User: The target is a two-component system response regulator from the DPANN group: MHSKIMIVDDEEDTVGLIKTLLKKEGYDVVTASSASECLKRLKEDGIDLILLDILMPEMSGRDLCIKLRKSREPYRGKIIYLSVIELLEYRKKYGKEELQKLNISDYITKPFDNRDLIRRVNAILA

The starting binder is a nanobody: EVQLLESGGGEVQPGGSLRLSCAASGFTVSDYSMHWYRQAPGKQREWVSTILAPGHPKYASSVKGRFTISRDNAKNTLYLQMSSLRAEDTAVYYCAKGDIFYLQEENMDYWGQGTLVTVKP

The predicted pose of the binder on its target:
């Protein structure tokens, strides 16, 4: 029984790196390059954690998160934002409580330290 | 008054290169996220590339490795260096000013007039 993580990010190099790191840690990993692909895979797989990029072409990660939490069958698992947008800029735009209201477990800024990423994922799934 | 003026479009052979410019006035380009979009005949306008205010570039998968977004802060100008051009790159190219959270065209504050790029079949 292995926790399953979905990486939702349109940047192939970033997805490849994170997938490699998480598989080495023993996680099952699926990927989605868009909001639409994320929604499709959630119908097919039980997902324990979504690593979610904010700045994406089709639909922003924040808009996707709102859709996931507010849908008829909401995603009840964990979400970590993983974004080039700094946490301070996010809070300035949306307020200090917005991450808690959307039940976001952590906010990781790109570029990230590989060991720090793993530590923070392990902490959420432990 | 915010204005964006694209230039540098033209005809080019497949595999060729062009450099598009977007001269900006009424704001400082380095304070905002700046974007390139394109619209082929009969198609919806699509996102091509973004440069964030700190300077981080981002590209649509269809152009990554072939196009380079940049800016010259002294000239207040945004650029798109296009290389290895293909017939499917034929479009009117637009520059746009927006905030750092969105890549969707409905979230852009201002648009240029566009410059036509034609890649011969």
């Amino acid at each position: 029984m292995h926790s399953k993580i979905m990486i939702v990010d349109d940047e192939e190099d970033t997805v490849g790196l994170i997938k490699t790191l998480l598989k080495k840690e023993g996680y099952d990993v699926v990927t989605a390059s868009s909001a639409s692909e994320c929604l499709k895979r959630l119908k097919e797989d039980g997902i324990d954690l979504i690593l979610l990029d904010i700045l994406m072409p089709e639909m922003s990660g924040r808009d996707l998160c709102i859709k996931l939490r507010k849908s008829r069958e909401p995603y009840r698992g964990k979400i970590i934002y993983l974004s080039v947008i700094e946490l301070l800029e996010y809070r300035k735009k949306y307020g200090k409580e917005e991450l808690q209201k959307l039940n976001i477990s952590d906010y990781i800024t790109k570029p990230f330290d590989n060991r720090d990423l793993i530590r923070r994922v392990n902490a959420i799934l432990a | 008054e915010v204005q964006l003026l694209e230039s540098g479009g033209g005809e080019v052979q497949p595999g060729g290169s062009l450099r598009l410019s977007c001269a900006a006035s009424g704001f400082t380009v380095s304070d905002y996220s700046m974007h390139w979009y394109r619209q082929a005949p009969g198609k919806q306008r699509e996102w091509v590339s973004t440069i964030l205010a700190p300077g981080h570039p981002k590209y649509a998968s269809s152009v990554k490795g072939r196009f380079t977004i940049s800016r010259d802060n002294a000239k207040n100008t945004l650029y798109l260096q296009m290389s290895s051009l293909r017939a499917e790159d034929t479009a009117v190219y637009y520059c746009a000013k927006g905030d750092i959270f969105y890549l969707q065209e409905e979230n852009m504050d201002y648009w240029g007039q566009g410059t036509l790029v034609t890649v011969k079949p």

Where do they meet?

Expert: The site is mostly loops: target Asp10 and Glu11, the stretch from Ile54 to Ser60, and Val84 and Ile85. Helices add target Arg62, Asp63, Glu89, Tyr90, Lys93 and Tyr94. The nanobody reaches this surface mainly through CDR2 and CDR3. Residues are numbered sequentially along each chain, not by an antibody scheme. Every structure and binding outcome here is computed, not measured.

User: What does Asp99Asn do in the binder's CDR3?

Expert: It is predicted to weaken binding. Asp99 forms a salt bridge with target Lys93, whereas the asparagine candidate cannot be placed reliably on the target. Asparagine has nearly the same shape but no charge, which suggests that the negative charge matters. The starting design remains the incumbent, the best so far and the base for the next edit.

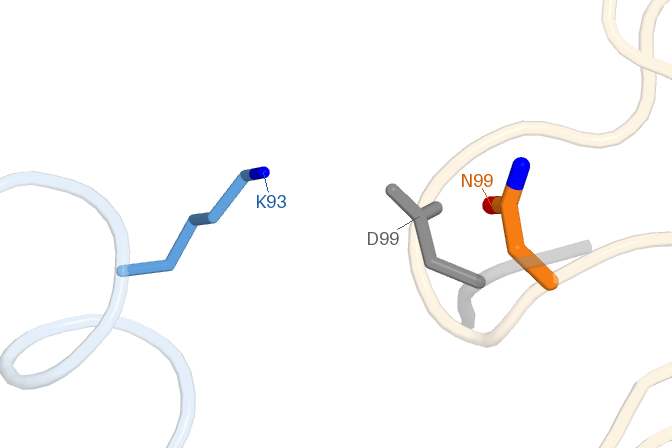
Asp99Asn is shown with the old side chain in gray, the new one in orange and target Lys93 in blue. Throughout, dashed lines are the polar contacts of just the one model drawn; the text follows the consensus of the predictions, so the two can differ.

User: What about Asn107His, further along CDR3?

Expert: The predicted effect is positive, and this candidate becomes the incumbent. Neither side chain makes lasting contact with the target, and binder Gln104 loses a hydrogen bond to the backbone of target Pro57. The contacts do not explain the gain.

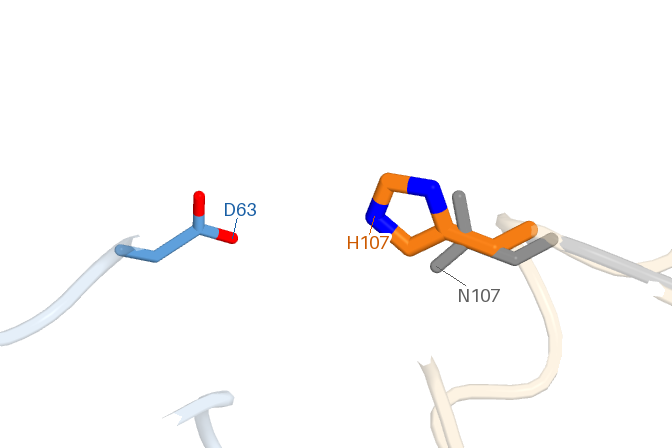
Asn107His is shown with target Asp63.

User: How does His56Tyr in CDR2 fare?

Expert: The predicted effect is about neutral, so the incumbent keeps histidine. Both residues rest against target Val84, and one aromatic ring seems to cover that small hydrophobic side chain about as well as the other.

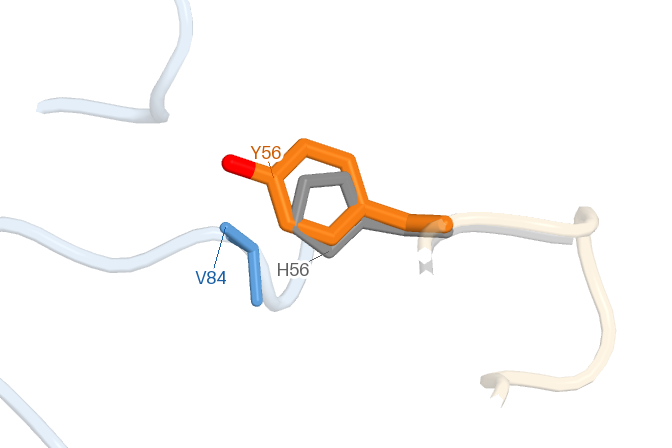
His56Tyr appears beside target Val84.

User: And Tyr59Lys/Asp99Trp?

Expert: This candidate is expected to be a far weaker binder and is set aside. In the incumbent, Tyr59 of CDR2 only grazes target Glu11, while Asp99 pairs with target Lys93. No dependable arrangement emerges after the edits. Trading the acid for a bulky, neutral ring rules out the salt bridge, in line with Asp99Asn, but the new lysine may share the blame.

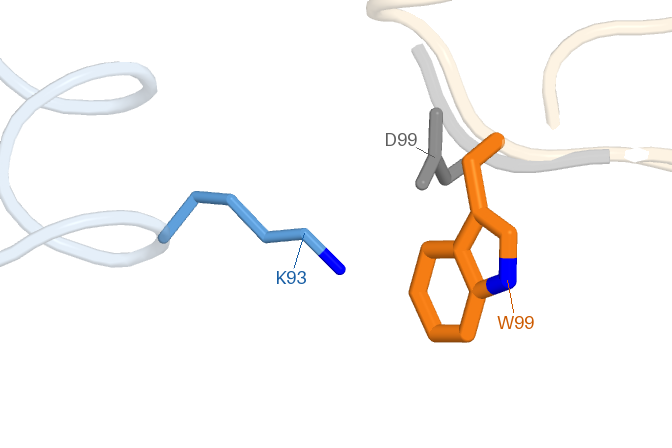
The Asp99Trp edit is shown with target Lys93.

User: What happens with Phe101Glu/Gln104Leu in CDR3?

Expert: The predicted effect is strongly negative, and the incumbent stays. Phe101 nestles among target Ile85, Glu89, Tyr90, Lys93 and Tyr94. Gln104 hydrogen-bonds to the backbone of target Met56 and lies against Glu58 and Met59. The edited complex is too uncertain to read, but glutamate would bring charge into a largely nonpolar pocket, and a leucine side chain cannot hydrogen-bond. Either could be costly.

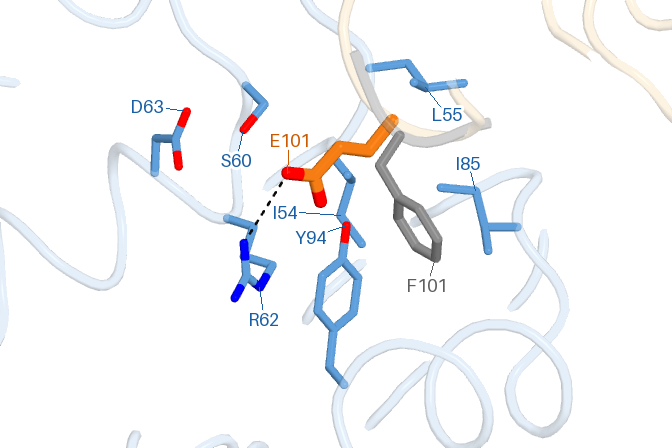
Phe101Glu is shown with target residues including Ile54, Arg62, Ile85 and Tyr94.

User: What comes of Pro54Ser/His56Tyr in CDR2?

Expert: Together they are predicted to strengthen binding, and both enter the incumbent. Binder position 54 has no persistent target contact before or after. Tyr56 keeps the packing on target Val84 and adds a hydrogen bond to target Glu11, while framework Lys64 loses its salt bridge to that glutamate. Since His56Tyr alone is neutral, serine appears to contribute, perhaps by relaxing the loop so the tyrosine hydroxyl can reach a partner.

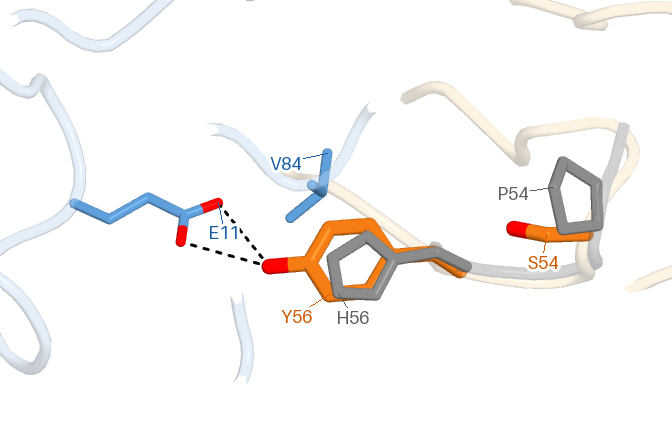
Pro54Ser/His56Tyr is shown with target Glu11 and Val84.

User: How about Tyr102Phe/Leu103Thr in CDR3?

Expert: The pair is predicted to weaken binding greatly and is dropped. Tyr102 touches target Ser60 and hydrogen-bonds to Tyr94, while Leu103 lies across target Leu55, Met56 and Pro57. The candidate has no trustworthy bound position. Phenylalanine lacks the hydroxyl and threonine offers less hydrophobic surface, so both are plausible causes that cannot be separated here.

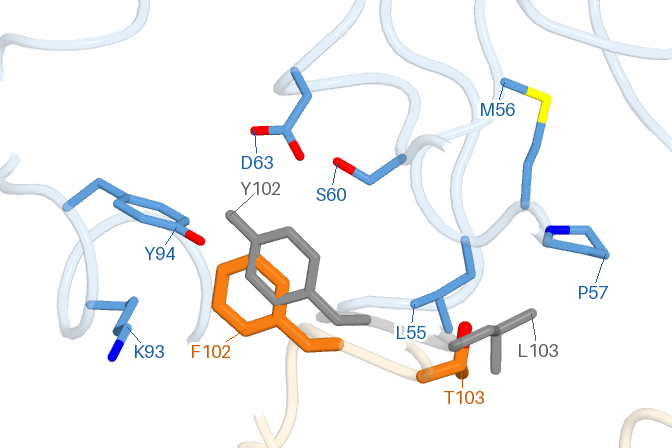
Tyr102Phe/Leu103Thr is shown with target residues including Leu55, Met56, Pro57, Ser60 and Tyr94.

User: What does Ile100Pro do in the same loop?

Expert: The candidate is expected to be a stronger binder and takes over as incumbent. Proline, like isoleucine, only brushes target Leu55 and Ile85. Elsewhere, binder Leu52 gains packing on target Ile85, binder Lys64 regains its bridge to target Glu11, and binder Asp99 gains a hydrogen bond to target Tyr94. Binder Tyr56 and Tyr102 lose their hydrogen bonds to target Glu11 and Tyr94, respectively. Proline restricts the backbone, so it may help by holding CDR3 in a suitable shape.

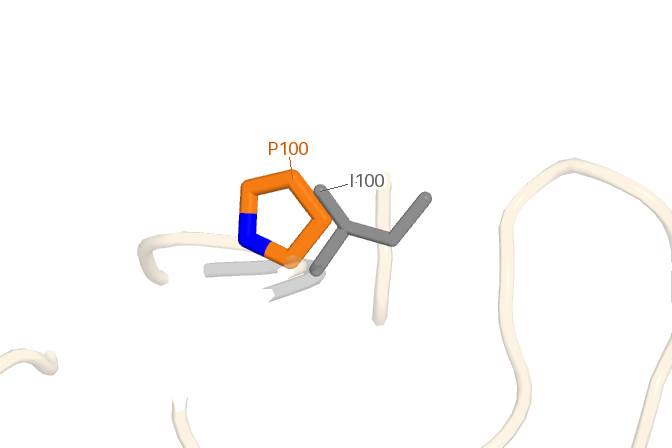
Ile100Pro is shown with no target residue near enough to draw.

User: And Leu52Phe in CDR2?

Expert: Here the predicted effect is negative, so leucine stays. Leu52 sits against target Leu55 and Ile85, and phenylalanine reaches Val84 as well. Binder Tyr56 recovers its hydrogen bond to target Glu11, but binder Lys58 loses its packing on target Leu55, and binder Lys64 its bridge to Glu11. The larger ring may displace its neighbors: touching more of the target need not mean fitting it better.

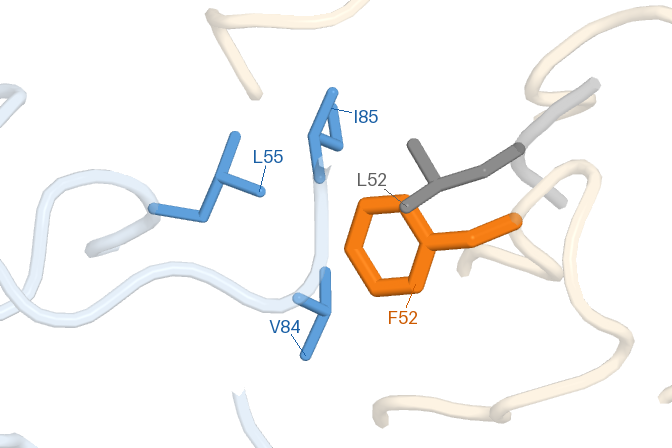
Leu52Phe appears with target Leu55, Val84 and Ile85.

User: What about Tyr56Ile?

Expert: This edit is predicted to weaken binding and is not kept. Tyr56 leans on target Val84, while isoleucine holds no lasting contact. Although hydrophobic, the shorter, branched side chain probably cannot span the gap that a ring does.

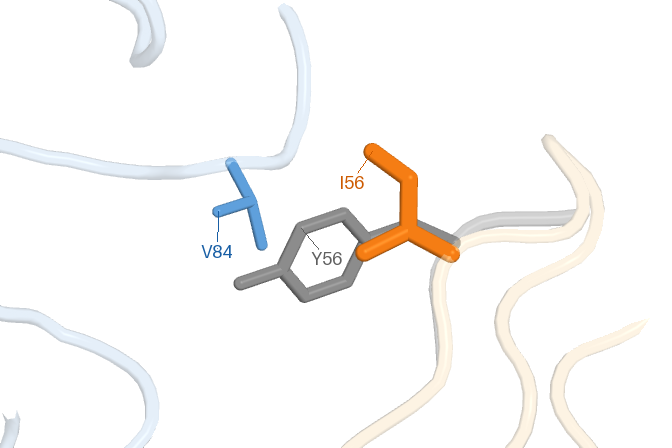
Tyr56Ile is shown with target Val84.

User: How does Phe101Tyr/Leu103Phe compare?

Expert: It is expected to be a much weaker binder than the incumbent, which stands. Phe101 fills the pocket lined by target Ile54, Ile85, Tyr90 and Tyr94, and Leu103 covers target Leu55 through Pro57. The candidate's placement is uncertain, so its contacts are unknown. Both edits add bulk, and tyrosine adds a hydroxyl that needs a partner, so one or both spots may be too snug for the change.

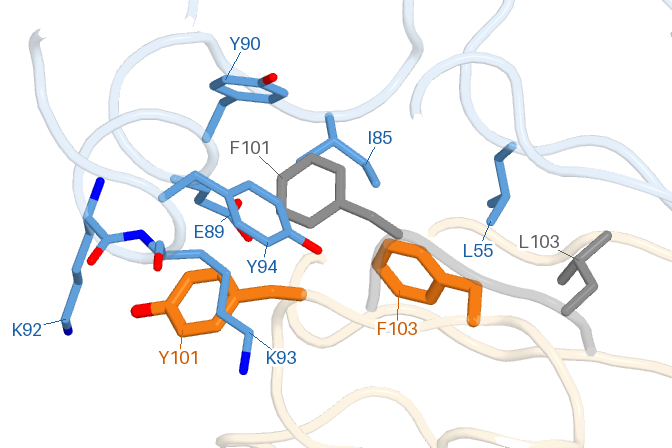
Phe101Tyr/Leu103Phe is laid onto the earlier design's pose, with target residues including Leu55, Ile85, Tyr90 and Tyr94.

User: What follows from Gln104Pro?

Expert: The predicted effect is sharply negative, and glutamine is retained. Proline touches target Pro57 but gives up the hydrogen bond to the target's Met56 backbone and the packing on Glu58 and Met59. Binder Leu52, Lys64 and Asp99 also lose contacts with target Ile85, Glu11 and Tyr94, respectively. A new hydrogen bond from binder Lys58 to the backbone of target Leu55 apparently cannot compensate.

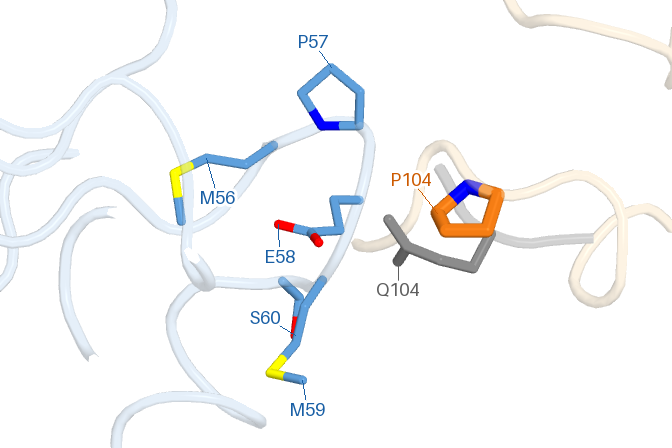
Gln104Pro is shown along target Met56 through Ser60.

User: What about Pro57Lys in the binder's CDR2?

Expert: It is predicted to strengthen binding and joins the incumbent. Neither proline nor lysine engages the target consistently, so the contacts offer no explanation. Altered loop flexibility or long-range attraction to the site's acidic residues is possible, but both are conjecture.

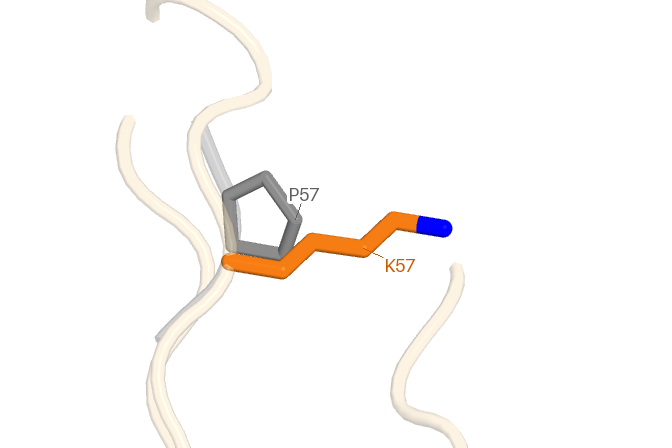
Binder edit Pro57Lys is shown with no target residue close enough to include.

User: And Gln104Gly?

Expert: A far weaker binder is expected, so the incumbent is unchanged. Glycine has no side chain to reach target Met56, Glu58 or Met59. As with proline, binder Lys58 gains a bond to the target's Leu55 backbone, while binder Leu52 and Asp99 lose their contacts with target Ile85 and Tyr94. A rigid and a flexible replacement both fare badly, which points to the glutamine side chain itself as the important feature.

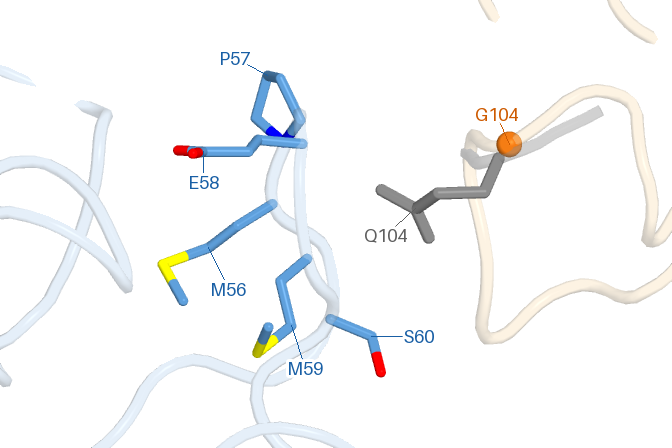
Gln104Gly is shown along target Met56 through Ser60.

User: What does Phe101Leu do?

Expert: It is predicted to leave binding about the same, and the incumbent keeps phenylalanine. Leucine still meets target Ile54, Ile85, Tyr90 and Tyr94, losing Glu89 and Lys93 but adding Arg62. Binder Asp99 exchanges its salt bridge for packing on target Lys93 and Tyr94, and binder Leu52 picks up target Val84. The pocket seems to accept a nonpolar side chain without a ring, and the new packing may offset the lost bridge.

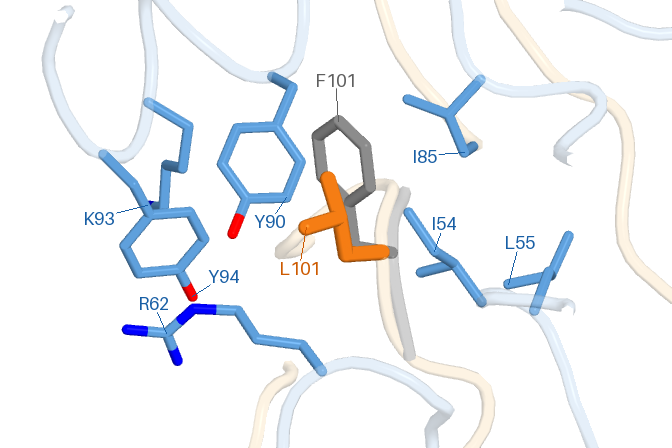
Phe101Leu is shown among target residues including Ile54, Arg62, Ile85, Tyr90 and Tyr94.

User: How does Leu103Thr/Gln104Ser fare?

Expert: These edits are predicted to weaken binding severely, and neither is carried forward. Of leucine's packing on target Leu55, Met56 and Pro57, threonine keeps only Leu55, though it hydrogen-bonds to the Met56 backbone. Ser104 loses glutamine's bond to that backbone and merely skims target Glu58. The shorter side chains probably leave this target loop poorly covered, but their separate shares are unknown.

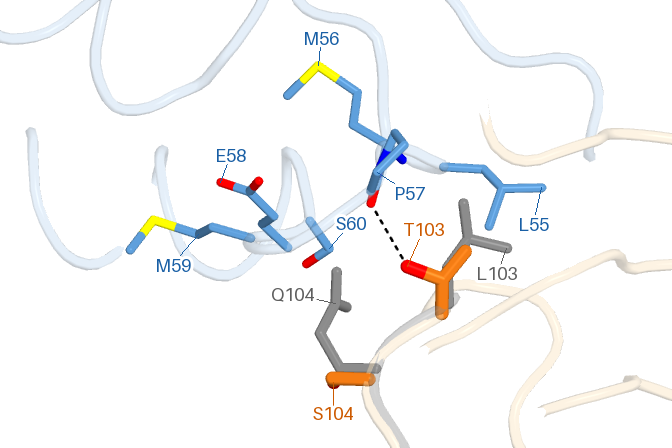
Leu103Thr/Gln104Ser is shown along target Leu55 through Ser60.

User: Which candidate ranks best overall?

Expert: The one carrying Pro54Ser/His56Tyr/Pro57Lys/Ile100Pro/Asn107His. It is expected to be a far stronger binder than the start, and its interface is predicted with confidence.

Its sequence is: EVQLLESGGGEVQPGGSLRLSCAASGFTVSDYSMHWYRQAPGKQREWVSTILASGYKKYASSVKGRFTISRDNAKNTLYLQMSSLRAEDTAVYYCAKGDPFYLQEEHMDYWGQGTLVTVKP

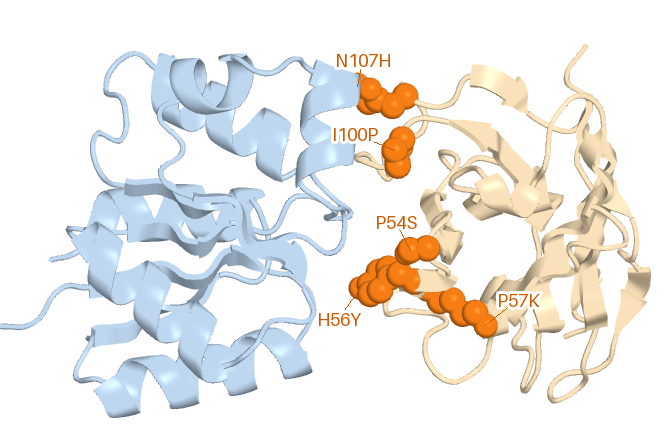
The whole final complex has the target in pale blue, the binder in pale orange and the side chains that differ from the start as orange spheres.

User: So what does this target want from a binder?

Expert: The predictions favor a CDR3 that combines hydrophobic fit with well-placed polar groups. Binder position 101 suits phenylalanine or leucine in the pocket around target Ile85, Tyr90 and Tyr94. Position 104 favors glutamine, which reaches the backbone of target Met56, and position 99 an acid facing target Lys93. Binder Leu103 covers target Leu55 through Pro57, and binder Tyr102 hydrogen-bonds to target Arg62 and Asp63 in the final design, though both are tested only in paired edits.

In CDR2, the predictions favor leucine at 52 against target Leu55 and Ile85, and a ring at 56 over target Val84. Binder Lys58 pairs with target Asp10 and Glu11, framework Lys64 also meets Glu11, and framework Trp47 rests on target Pro57, although no edit probes these. Binder Ser54, Lys57, Pro100 and His107 are favored despite little or no direct contact, possibly through loop shape.

The predictions argue against neutralizing binder position 99, enlarging 52 to phenylalanine, putting isoleucine at 56 or replacing Gln104. With less certainty, they also disfavor charge or a hydroxyl at 101 and a smaller or bulkier side chain at 103.